A single glutamate in the C-terminal loop of the target, a bacterial nucleotidyltransferase domain-containing protein, was met by a tyrosine, a threonine and an arginine of the starting nanobody. All structures and binding effects described here were predicted by computation, and none was measured.

Target sequence: MDKLKRAIECIKKYNPEKIILFSSYACGEIDEYSNMNFVVIKRTDKRFLERLIEVVKFIDNDLGHVNIFVYTPEEFEDMIKTANPFILQALKEGKVVYELEKENQNTVK

Starting nanobody: QVQLVESGGGLVQAGGSLRLSCAASGSISSGYVMGWYRQAPGKQRELVATITSVDVIDYADSVKGRFTISRDNAKNTVYLQMNSLKPEDTAVYYCRHRQLRIIRSVDYWGQGTQVTVSS

Modelled complex:
Amino acid sequence: MDKLKRAIECIKKYNPEKIILFSSYACGEIDEYSNMNFVVIKRTDKRFLERLIEVVKFIDNDLGHVNIFVYTPEEFEDMIKTANPFILQALKEGKVVYELEKENQNTVK
Amino acid sequence: QVQLVESGGGLVQAGGSLRLSCAASGSISSGYVMGWYRQAPGKQRELVATITSVDVIDYADSVKGRFTISRDNAKNTVYLQMNSLKPEDTAVYYCRHRQLRIIRSVDYWGQGTQVTVSS
């Protein structure tokens, strides 16, 4: 619980649109040695490696094994449409653990 | 379907306190965000505070240090403790429950509760 919350708070500093947890963490018991796998949706014009370099600067060293995969919303949609096996597995097993809130909303719907 | 029942609004003098409650019922998923938006007359509805099902918290800058959001998981209820209230906090406060989904999240809104802060 604390480790997941801490990881999310670290990744939030990157200002992503959405964070999806997929792994044993998403499905049940978390132990000290479990890897946390995150798909991070971020609007950015940076190249893939640059995104990774930026986000890992926010990750505390003592969080253990945290794997982060950063895609733009458009890249994520395209990978779903093309049936990318990695993304399809993330969809099947993943849970959304953070989504960016809009500061303002439309008036009453 | 998720139903939300808000309570705790009212009239209070500047500097005072109020505690809002929002109880959620129905089909509550394990991944959600609950929280509060507010709308003053003639203005857009704006974010106040949110808390996720894993207790990740966010506040609008205008309320940081004065408002505290918390939740009781057993009751599916979130609370907003509002201290040091100012006339500019006057608004209808709406509870929102967002069920988080990978493709498209779903929002449910309460009917709103009036908070009026007099000088």
């Amino acid at each position: 619980m604390d480790k997941l919350k801490r990881a999310i708070e670290c990744i939030k500093k990157y200002n992503p649109e959405k964070i999806i947890l997929f792994s044993s963490y998403a499905c049940g018991e978390i132990d000290e040695y479990s890897n946390m796998n995150f798909v991070v949706i971020k609007r950015t014009d940076k190249r893939f490696l640059e995104r990774l370099i930026e986000v890992v600067k926010f990750i505390d060293n003592d969080l253990g094994h945290v794997n982060i995969f950063v895609y733009t919303p458009e890249e994520f949609e395209d990978m779903i449409k093309t049936a990318n096996p990695f993304i399809l597995q993330a969809l099947k097993e993943g849970k959304v653990v953070y989504e960016l809130e809009k500061e303002n909303q439309n008036t009453v719907k | 379907q998720v139903q939300l029942v808000e309570s705790g609004g009212g009239l209070v003098q500047a500097g005072g306190s109020l505690r809002l409650s929002c109880a959620a019922s129905g089909s509550i998923s394990s991944g959600y965000v609950m929280g509060w938006y507010r709308q003053a007359p003639g203005k857009q509805r704006e974010l106040v505070a949110t808390i996720t099902s894993v207790d990740v918290i966010d506040y609008a800058d205008s309320v940081k240090g004065r408002f505290t959001i918390s939740r009781d998981n057993a009751k599916n209820t979130v609370y907003l403790q509002m201290n040091s209230l100012k006339p500019e906090d006057t608004a209808v406060y709406y509870c929102r429950h967002r069920q988080l989904r990978i493709i498209r999240s779903v929002d449910y809104w309460g009917q709103g509760t009036q908070v009026t802060v007099s000088s």

That glutamate was Glu101. The nanobody's framework lay along the same loop, its CDR2 rested on the target's first helix, and its CDR3 reached neighboring strands and a hydrophobic patch. Numbering is sequential along each chain, with no antibody scheme. Substitutions were always made in the nanobody, starting from the parent sequence, the best design so far.

## Trial 1: positions 54, 58 and 96

Aspartate in place of Val54 and tyrosine in place of Asp58 in CDR2, with asparagine in place of CDR3's Arg96, made predicted binding far weaker. No reliable complex emerged. Asp58 and Arg96 had formed salt bridges with target Lys12 and Glu101, which neutral replacements cannot do. Val54 had only grazed the target.

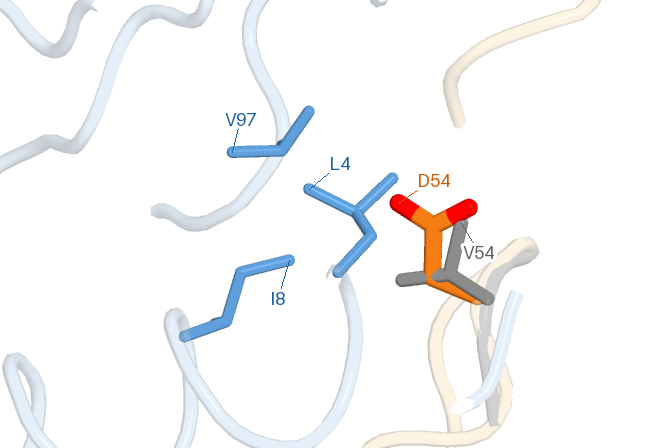
Aspartate in place of Val54, overlaid on the parent pose near Leu4, Ile8 and Val97, with the old side chain gray, the new one orange and target residues blue. In every panel, a dashed line is a polar contact in that particular model; the discussion ignores those that don't recur across predictions.

## Trial 2: positions 58 and 102

Glutamate in place of Asp58 and glycine in place of CDR3's Ile102 were computed to be highly unfavorable. The binder's placement became uncertain. Glutamate preserved the charge that had paired with target Lys12, so the likelier cause was losing the isoleucine side chain, which had nestled among target Ile20, Phe76, Leu91, Gly94 and Val96.

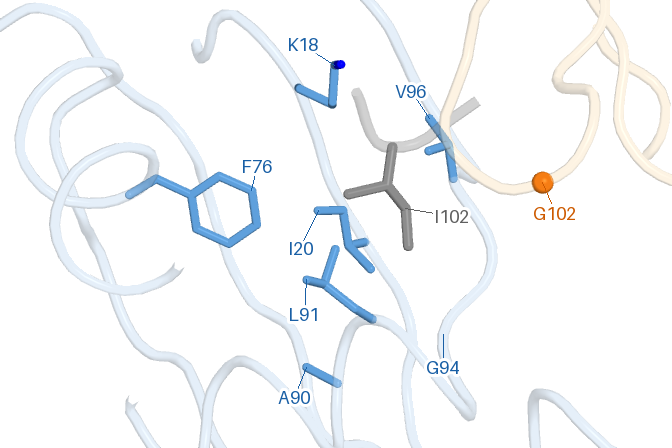
Glycine in place of Ile102, overlaid on the parent pose near Ile20, Phe76, Leu91 and Val96.

## Trial 3: positions 30, 31 and 100

With arginine in place of Ser30 and valine in place of Gly31 in CDR1, and threonine in place of Leu100 in CDR3, predicted binding was much weaker. There was no dependable pose. The CDR1 residues had made little or no contact, whereas Leu100 had lain against target Val96 and Glu99, a surface that shorter, polar threonine may cover poorly.

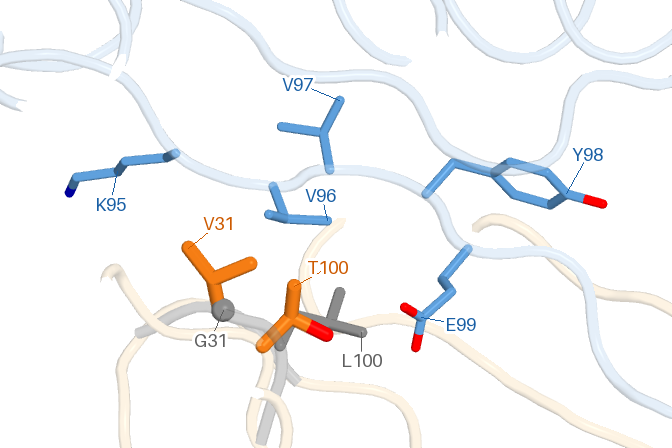
Threonine in place of Leu100 and valine in place of Gly31, overlaid on the parent pose beside Lys95 through Glu99.

## Trial 4: positions 100 and 105

Lysine in place of Leu100 and threonine in place of Ser105, both in CDR3, weakened predicted binding greatly. The complex could not be modelled with confidence. Lysine may have brought charge too close to target Val96, or threonine's added methyl may have disturbed the hydrogen bond Ser105 had made to target Glu99.

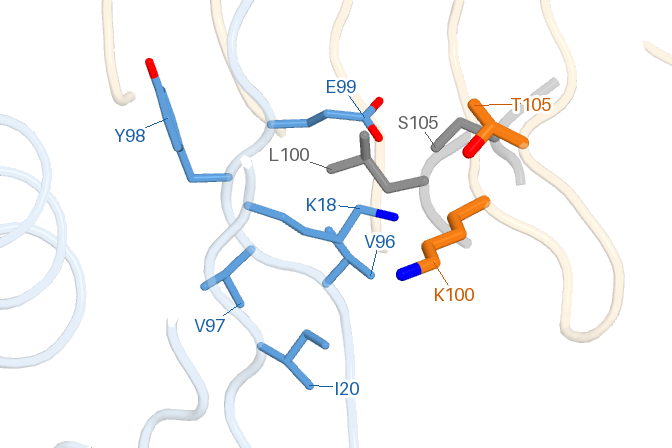
Lysine in place of Leu100 and threonine in place of Ser105, overlaid on the parent pose near Val96 and Glu99.

## Trial 5: positions 56 and 101

Isoleucine in place of CDR2's Val56, together with tyrosine in place of CDR3's Arg101, was computed to be very unfavorable. No trustworthy pose was found. Val56 had rested on target Ile8, Glu9 and Lys12, and Arg101 had hydrogen-bonded to target Lys18 through its backbone. Either new residue could in principle keep those contacts, leaving the result unexplained.

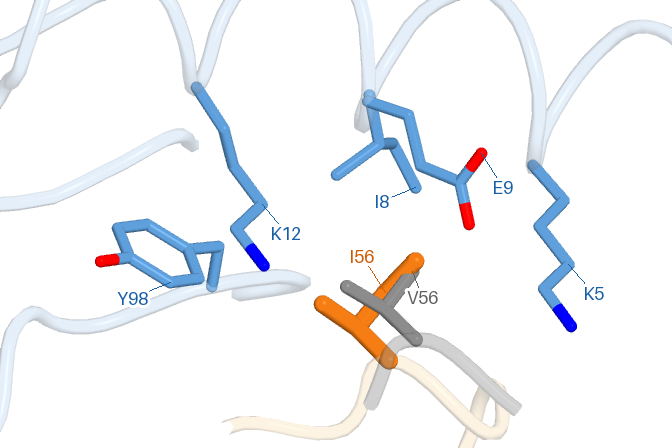
Isoleucine in place of Val56, near Ile8, Glu9 and Lys12.

## Trial 6: positions 52 and 106

Serine in place of Thr52 in CDR2 and isoleucine in place of Val106 in CDR3 made predicted binding stronger. Neither position touched the target consistently, before or after, and the binder's Leu100 lost its packing on target Glu99. The contacts did not explain the gain. Both substitutions entered the parent sequence.

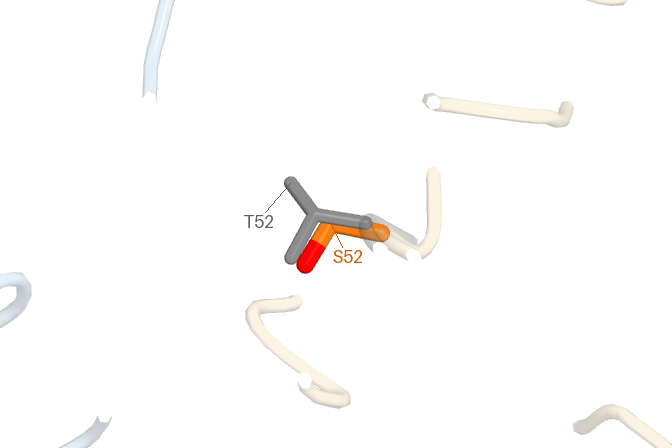
Serine in place of Thr52, with no target residue close enough to draw.

## Trial 7: positions 96 and 100

Predicted binding was far weaker with valine in place of both Arg96 and Leu100. The model gave no secure placement. Valine could not form arginine's salt bridge to target Glu101, and it had less reach than the leucine, which in this parent lay on target Val96 and Val97.

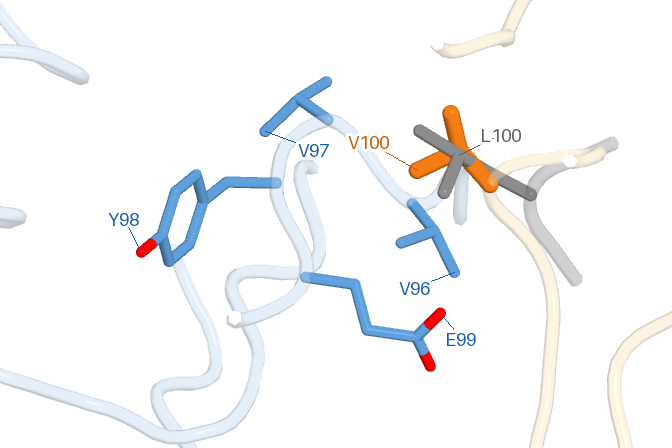
Valine in place of Leu100, overlaid on the parent pose beside Val96 through Glu99.

## Trial 8: positions 31, 102 and 106

Isoleucine in place of Gly31, glycine in place of Ile102 and valine in place of Ile106 were computed to be strongly unfavorable. The pose was again unreliable. Positions 31 and 106 had lacked lasting contacts, so, as in trial 2, suspicion fell on the uncovered hydrophobic patch around target Phe76 and Leu91.

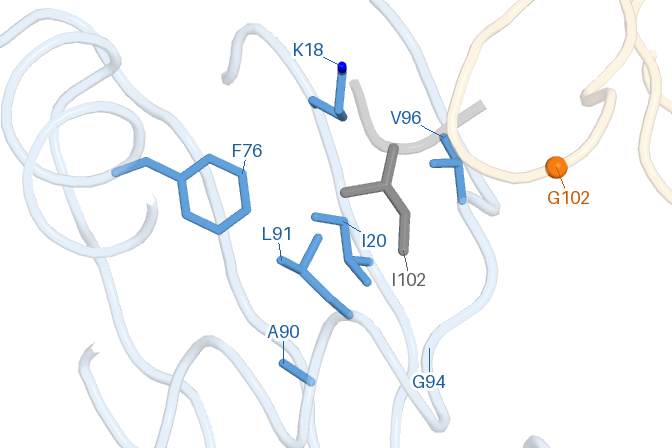
Glycine in place of Ile102, overlaid on the parent pose near Ile20, Phe76 and Leu91.

## Trial 9: positions 31, 54 and 56

Alanine in place of Gly31, glutamate in place of Val54 and isoleucine in place of Val56 gave stronger predicted binding. Ala31 now touched target Lys95. Where valine had hardly made contact, Glu54 laid its carbon chain on target Ile8 and Val97 and formed a salt bridge with Lys95. Ile56 added target Glu9 to its contacts with Ile8 and Lys12, and Leu100 regained target Glu99.

All three were carried forward, though their separate shares were unknown. Isoleucine at 56 was evidently tolerable here, which pointed to the tyrosine as the likelier problem in trial 5.

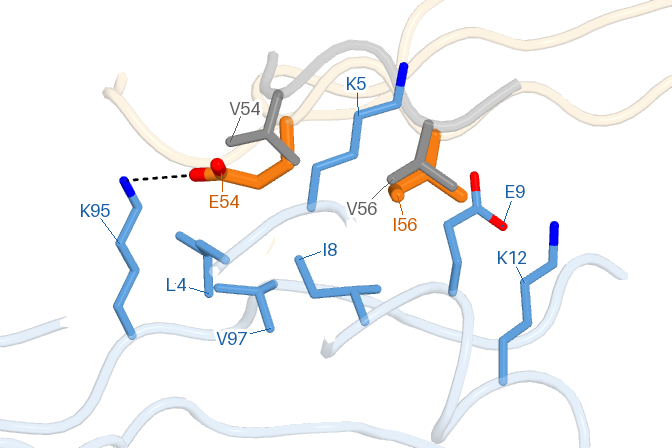
Isoleucine in place of Val56 and glutamate in place of Val54, near Ile8, Lys12, Lys95 and Val97.

## Trial 10: positions 56 and 100

Arginine in place of Ile56 and tyrosine in place of Leu100 left predicted binding much weaker. No convincing complex formed. Two aliphatic packing residues were gone: arginine may have been repelled by target Lys12, and tyrosine may have been too bulky against target Val96.

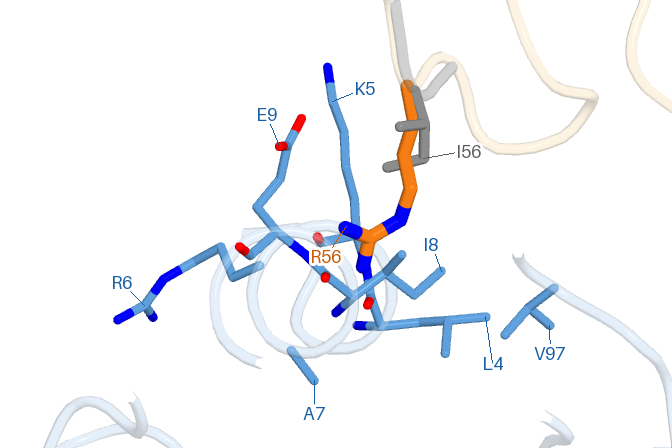
Arginine in place of Ile56, overlaid on the parent pose near Lys5, Ile8 and Glu9.

## Trial 11: positions 30 and 100

Leucine in place of Ser30, paired with isoleucine in place of Leu100, was computed to be highly unfavorable. The binding geometry was left uncertain. Ser30 had only brushed target Lys95. Isoleucine matches leucine in size but branches nearer the backbone, so shape against target Val96 and Glu99 may have mattered, although the CDR1 substitution could equally have been responsible.

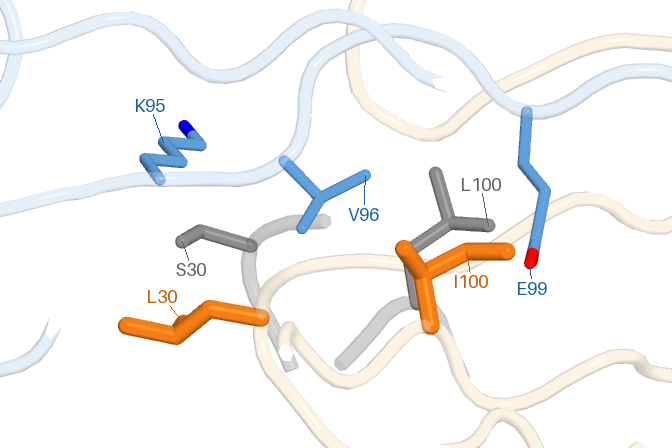
Isoleucine in place of Leu100 and leucine in place of Ser30, near Lys95, Val96 and Glu99.

## Trial 12: positions 30, 50 and 107

With glycine in place of Ser30, asparagine in place of CDR2's Thr50 and asparagine in place of CDR3's Asp107, predicted binding became far weaker. Faint contacts from positions 30 and 107 to target Lys95 and Gln105 vanished, while position 50 still skimmed target Glu101.

Arg98 gained a hydrogen bond to the backbone of target Glu99, but the framework lost ground. Tyr37 gave up its bond to the backbone of target Lys102 and its packing on Gln105, and Leu47 lost its backbone bond to target Glu103. This loosening plausibly contributed.

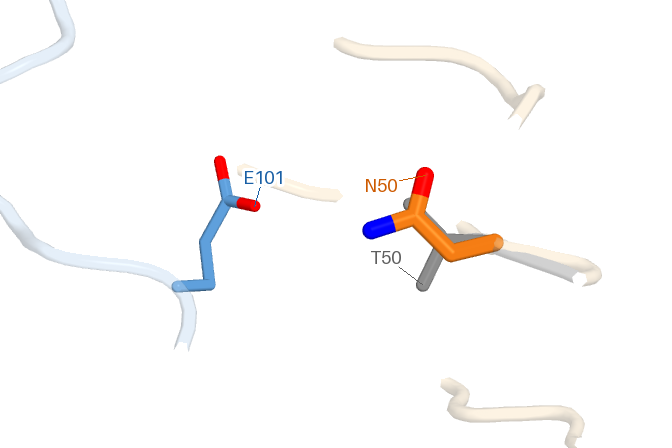
Asparagine in place of Thr50, beside Glu101.

## Trial 13: positions 33 and 101

Threonine in place of CDR1's Val33 and lysine in place of Arg101 were computed to be favorable. Their own contacts were unchanged: a light touch on target Glu101 and a backbone hydrogen bond to target Lys18, respectively. Elsewhere, Thr50 packed against target Glu101 and Ile56 reached target Tyr98, while Arg98 lost a salt bridge to Glu101. The benefit may therefore have been indirect. Both joined the parent sequence.

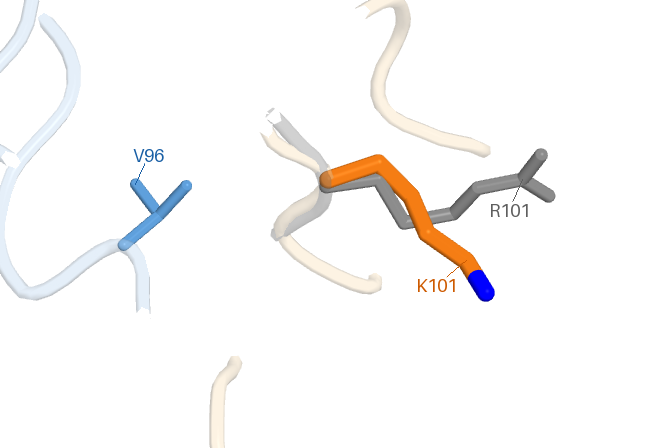
Lysine in place of Arg101, near Val96.

## Trial 14: positions 30 and 100

Glycine in place of Ser30 and valine in place of Leu100 produced far weaker predicted binding. Val100 still met target Val96 and Glu99, and only the marginal contact with target Lys95 disappeared, too little to explain the drop. Glycine at 30, shared with trial 12, may have made CDR1 too flexible, or valine may have packed less snugly.

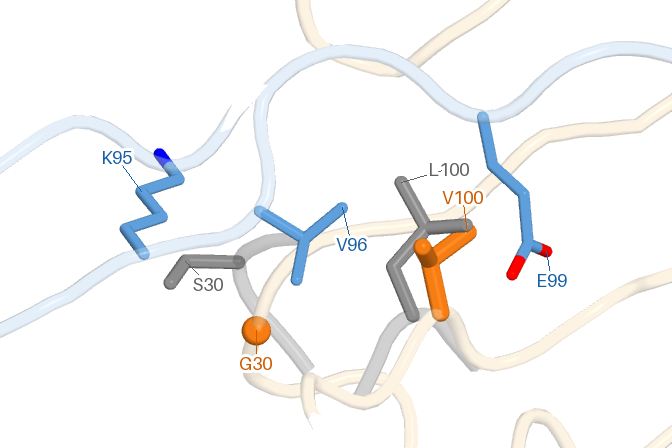
Valine in place of Leu100 and glycine in place of Ser30, near Lys95, Val96 and Glu99.

## Trial 15: positions 56, 98 and 101

Predicted binding was weaker with valine in place of Ile56, lysine in place of CDR3's Arg98 and glycine in place of Lys101. The smaller valine kept target Ile8 and Lys12 but lost Glu9 and Tyr98. Lys98 bridged both target Glu99 and Glu101, where arginine had paired only with Glu99, and Gly101 preserved the backbone bond to target Lys18. Reduced packing or a more mobile CDR3 may have outweighed the extra salt bridge.

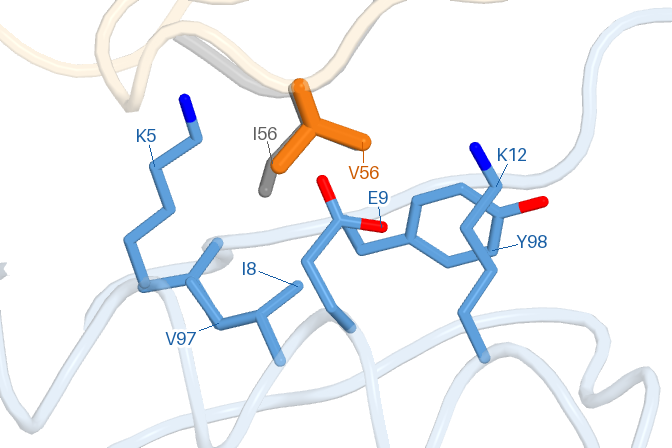
Valine in place of Ile56, near Ile8, Glu9, Lys12 and Tyr98.

## Trial 16: positions 54 and 98

Valine in place of Glu54 and lysine in place of Arg98 were computed to be unfavorable. Val54 touched only target Met1, giving up Ile8, Val97 and the Lys95 salt bridge. Asp55 and Trp109 also lost their packing on target Lys5 and Gln105. Lys98 again bridged both glutamates without a net gain, and as it appeared in two unfavorable trials, it may itself have been a liability.

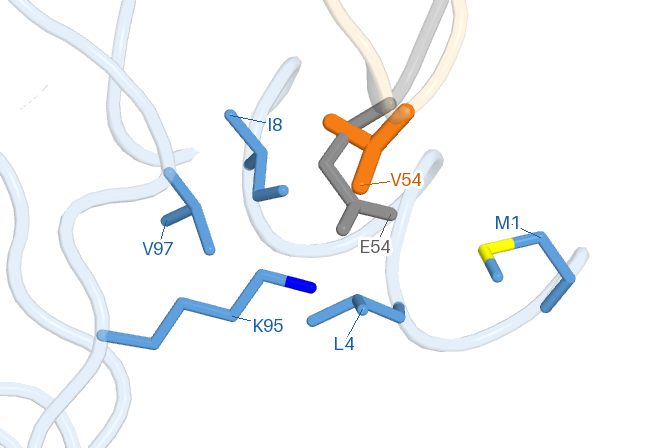
Valine in place of Glu54, near Met1, Ile8, Lys95 and Val97.

## Trial 17: positions 55 and 96

Serine in place of CDR2's Asp55 and proline in place of Arg96 weakened predicted binding sharply. No credible pose remained. Asp55 had leaned on target Lys5. Proline removed the charge facing target Glu101, like the earlier replacements of Arg96, and may also have distorted the base of CDR3.

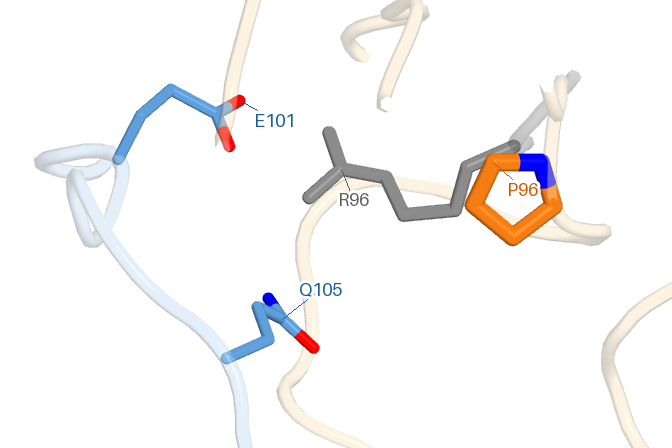
Proline in place of Arg96, overlaid on the parent pose near Glu101 and Gln105.

## Trial 18: positions 31, 54 and 58

Aspartate in place of Ala31, tryptophan in place of Glu54 and phenylalanine in place of Asp58 gave weaker predicted binding. Asp31 stayed against target Lys95, and Trp54 covered target Leu4, Lys95 and Val97, but Phe58 found no lasting partner. The salt bridges to target Lys95 and Lys12 were both gone, probably at a cost the aromatic packing could not repay. Arg98 regained target Glu101 and Ile56 traded target Tyr98 for Lys5, while Thr50 and Asp55 lost their packing.

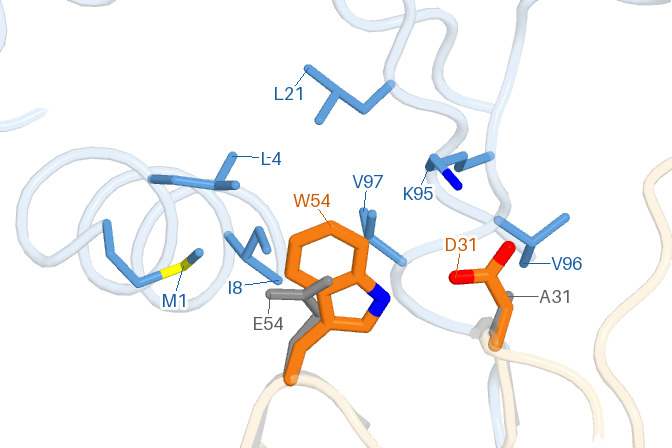
Tryptophan in place of Glu54 and aspartate in place of Ala31, near Leu4, Lys95 and Val97.

## The resulting design

The best design came from trial 13 and carried Ala31, Thr33, Ser52, Glu54, Ile56, Lys101 and Ile106. Its interface was modelled confidently, and its predicted binding was far stronger than that of the starting nanobody.

Final sequence: QVQLVESGGGLVQAGGSLRLSCAASGSISSAYTMGWYRQAPGKQRELVATISSEDIIDYADSVKGRFTISRDNAKNTVYLQMNSLKPEDTAVYYCRHRQLKIIRSIDYWGQGTQVTVSS

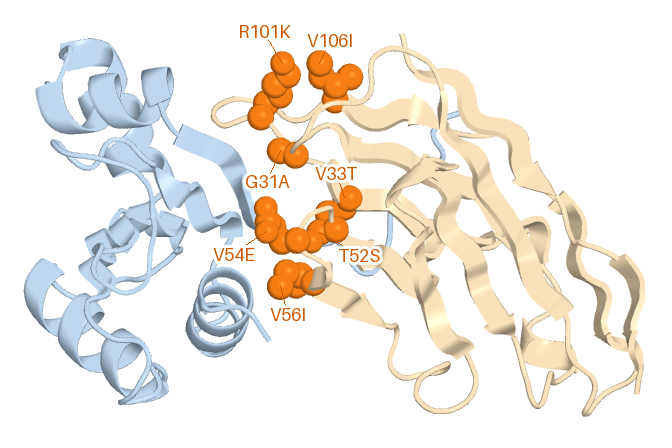
The whole final complex, with the target pale blue, the binder pale orange and side chains that differ from the start as orange spheres.

## What the predictions favor

Since substitutions always came in groups, preferences at single positions remain inferences. In CDR3, the predictions favored Ile102 on the target's patch of Ile20, Phe76, Leu91 and Val96, leucine at 100 against target Val96 and Glu99, and arginines at 96 and 98 facing target Glu101 and Glu99. Ser105 supplied a further hydrogen bond to Glu99.

In CDR2, they favored acidic Glu54 and Asp58 opposite target Lys95 and Lys12, with aliphatic Ile56 on the first helix. CDR1 fared best with small residues, Ser30 and Ala31. Framework residues Tyr37, Arg45, Leu47 and Trp109, never varied, held the target's C-terminal loop.

The changes to avoid were those that accompanied weaker predicted binding: stripping the side chain from 102, replacing Leu100 or Ser30, neutralizing Arg96, and exchanging the acidic residues at 54 and 58 for hydrophobic ones.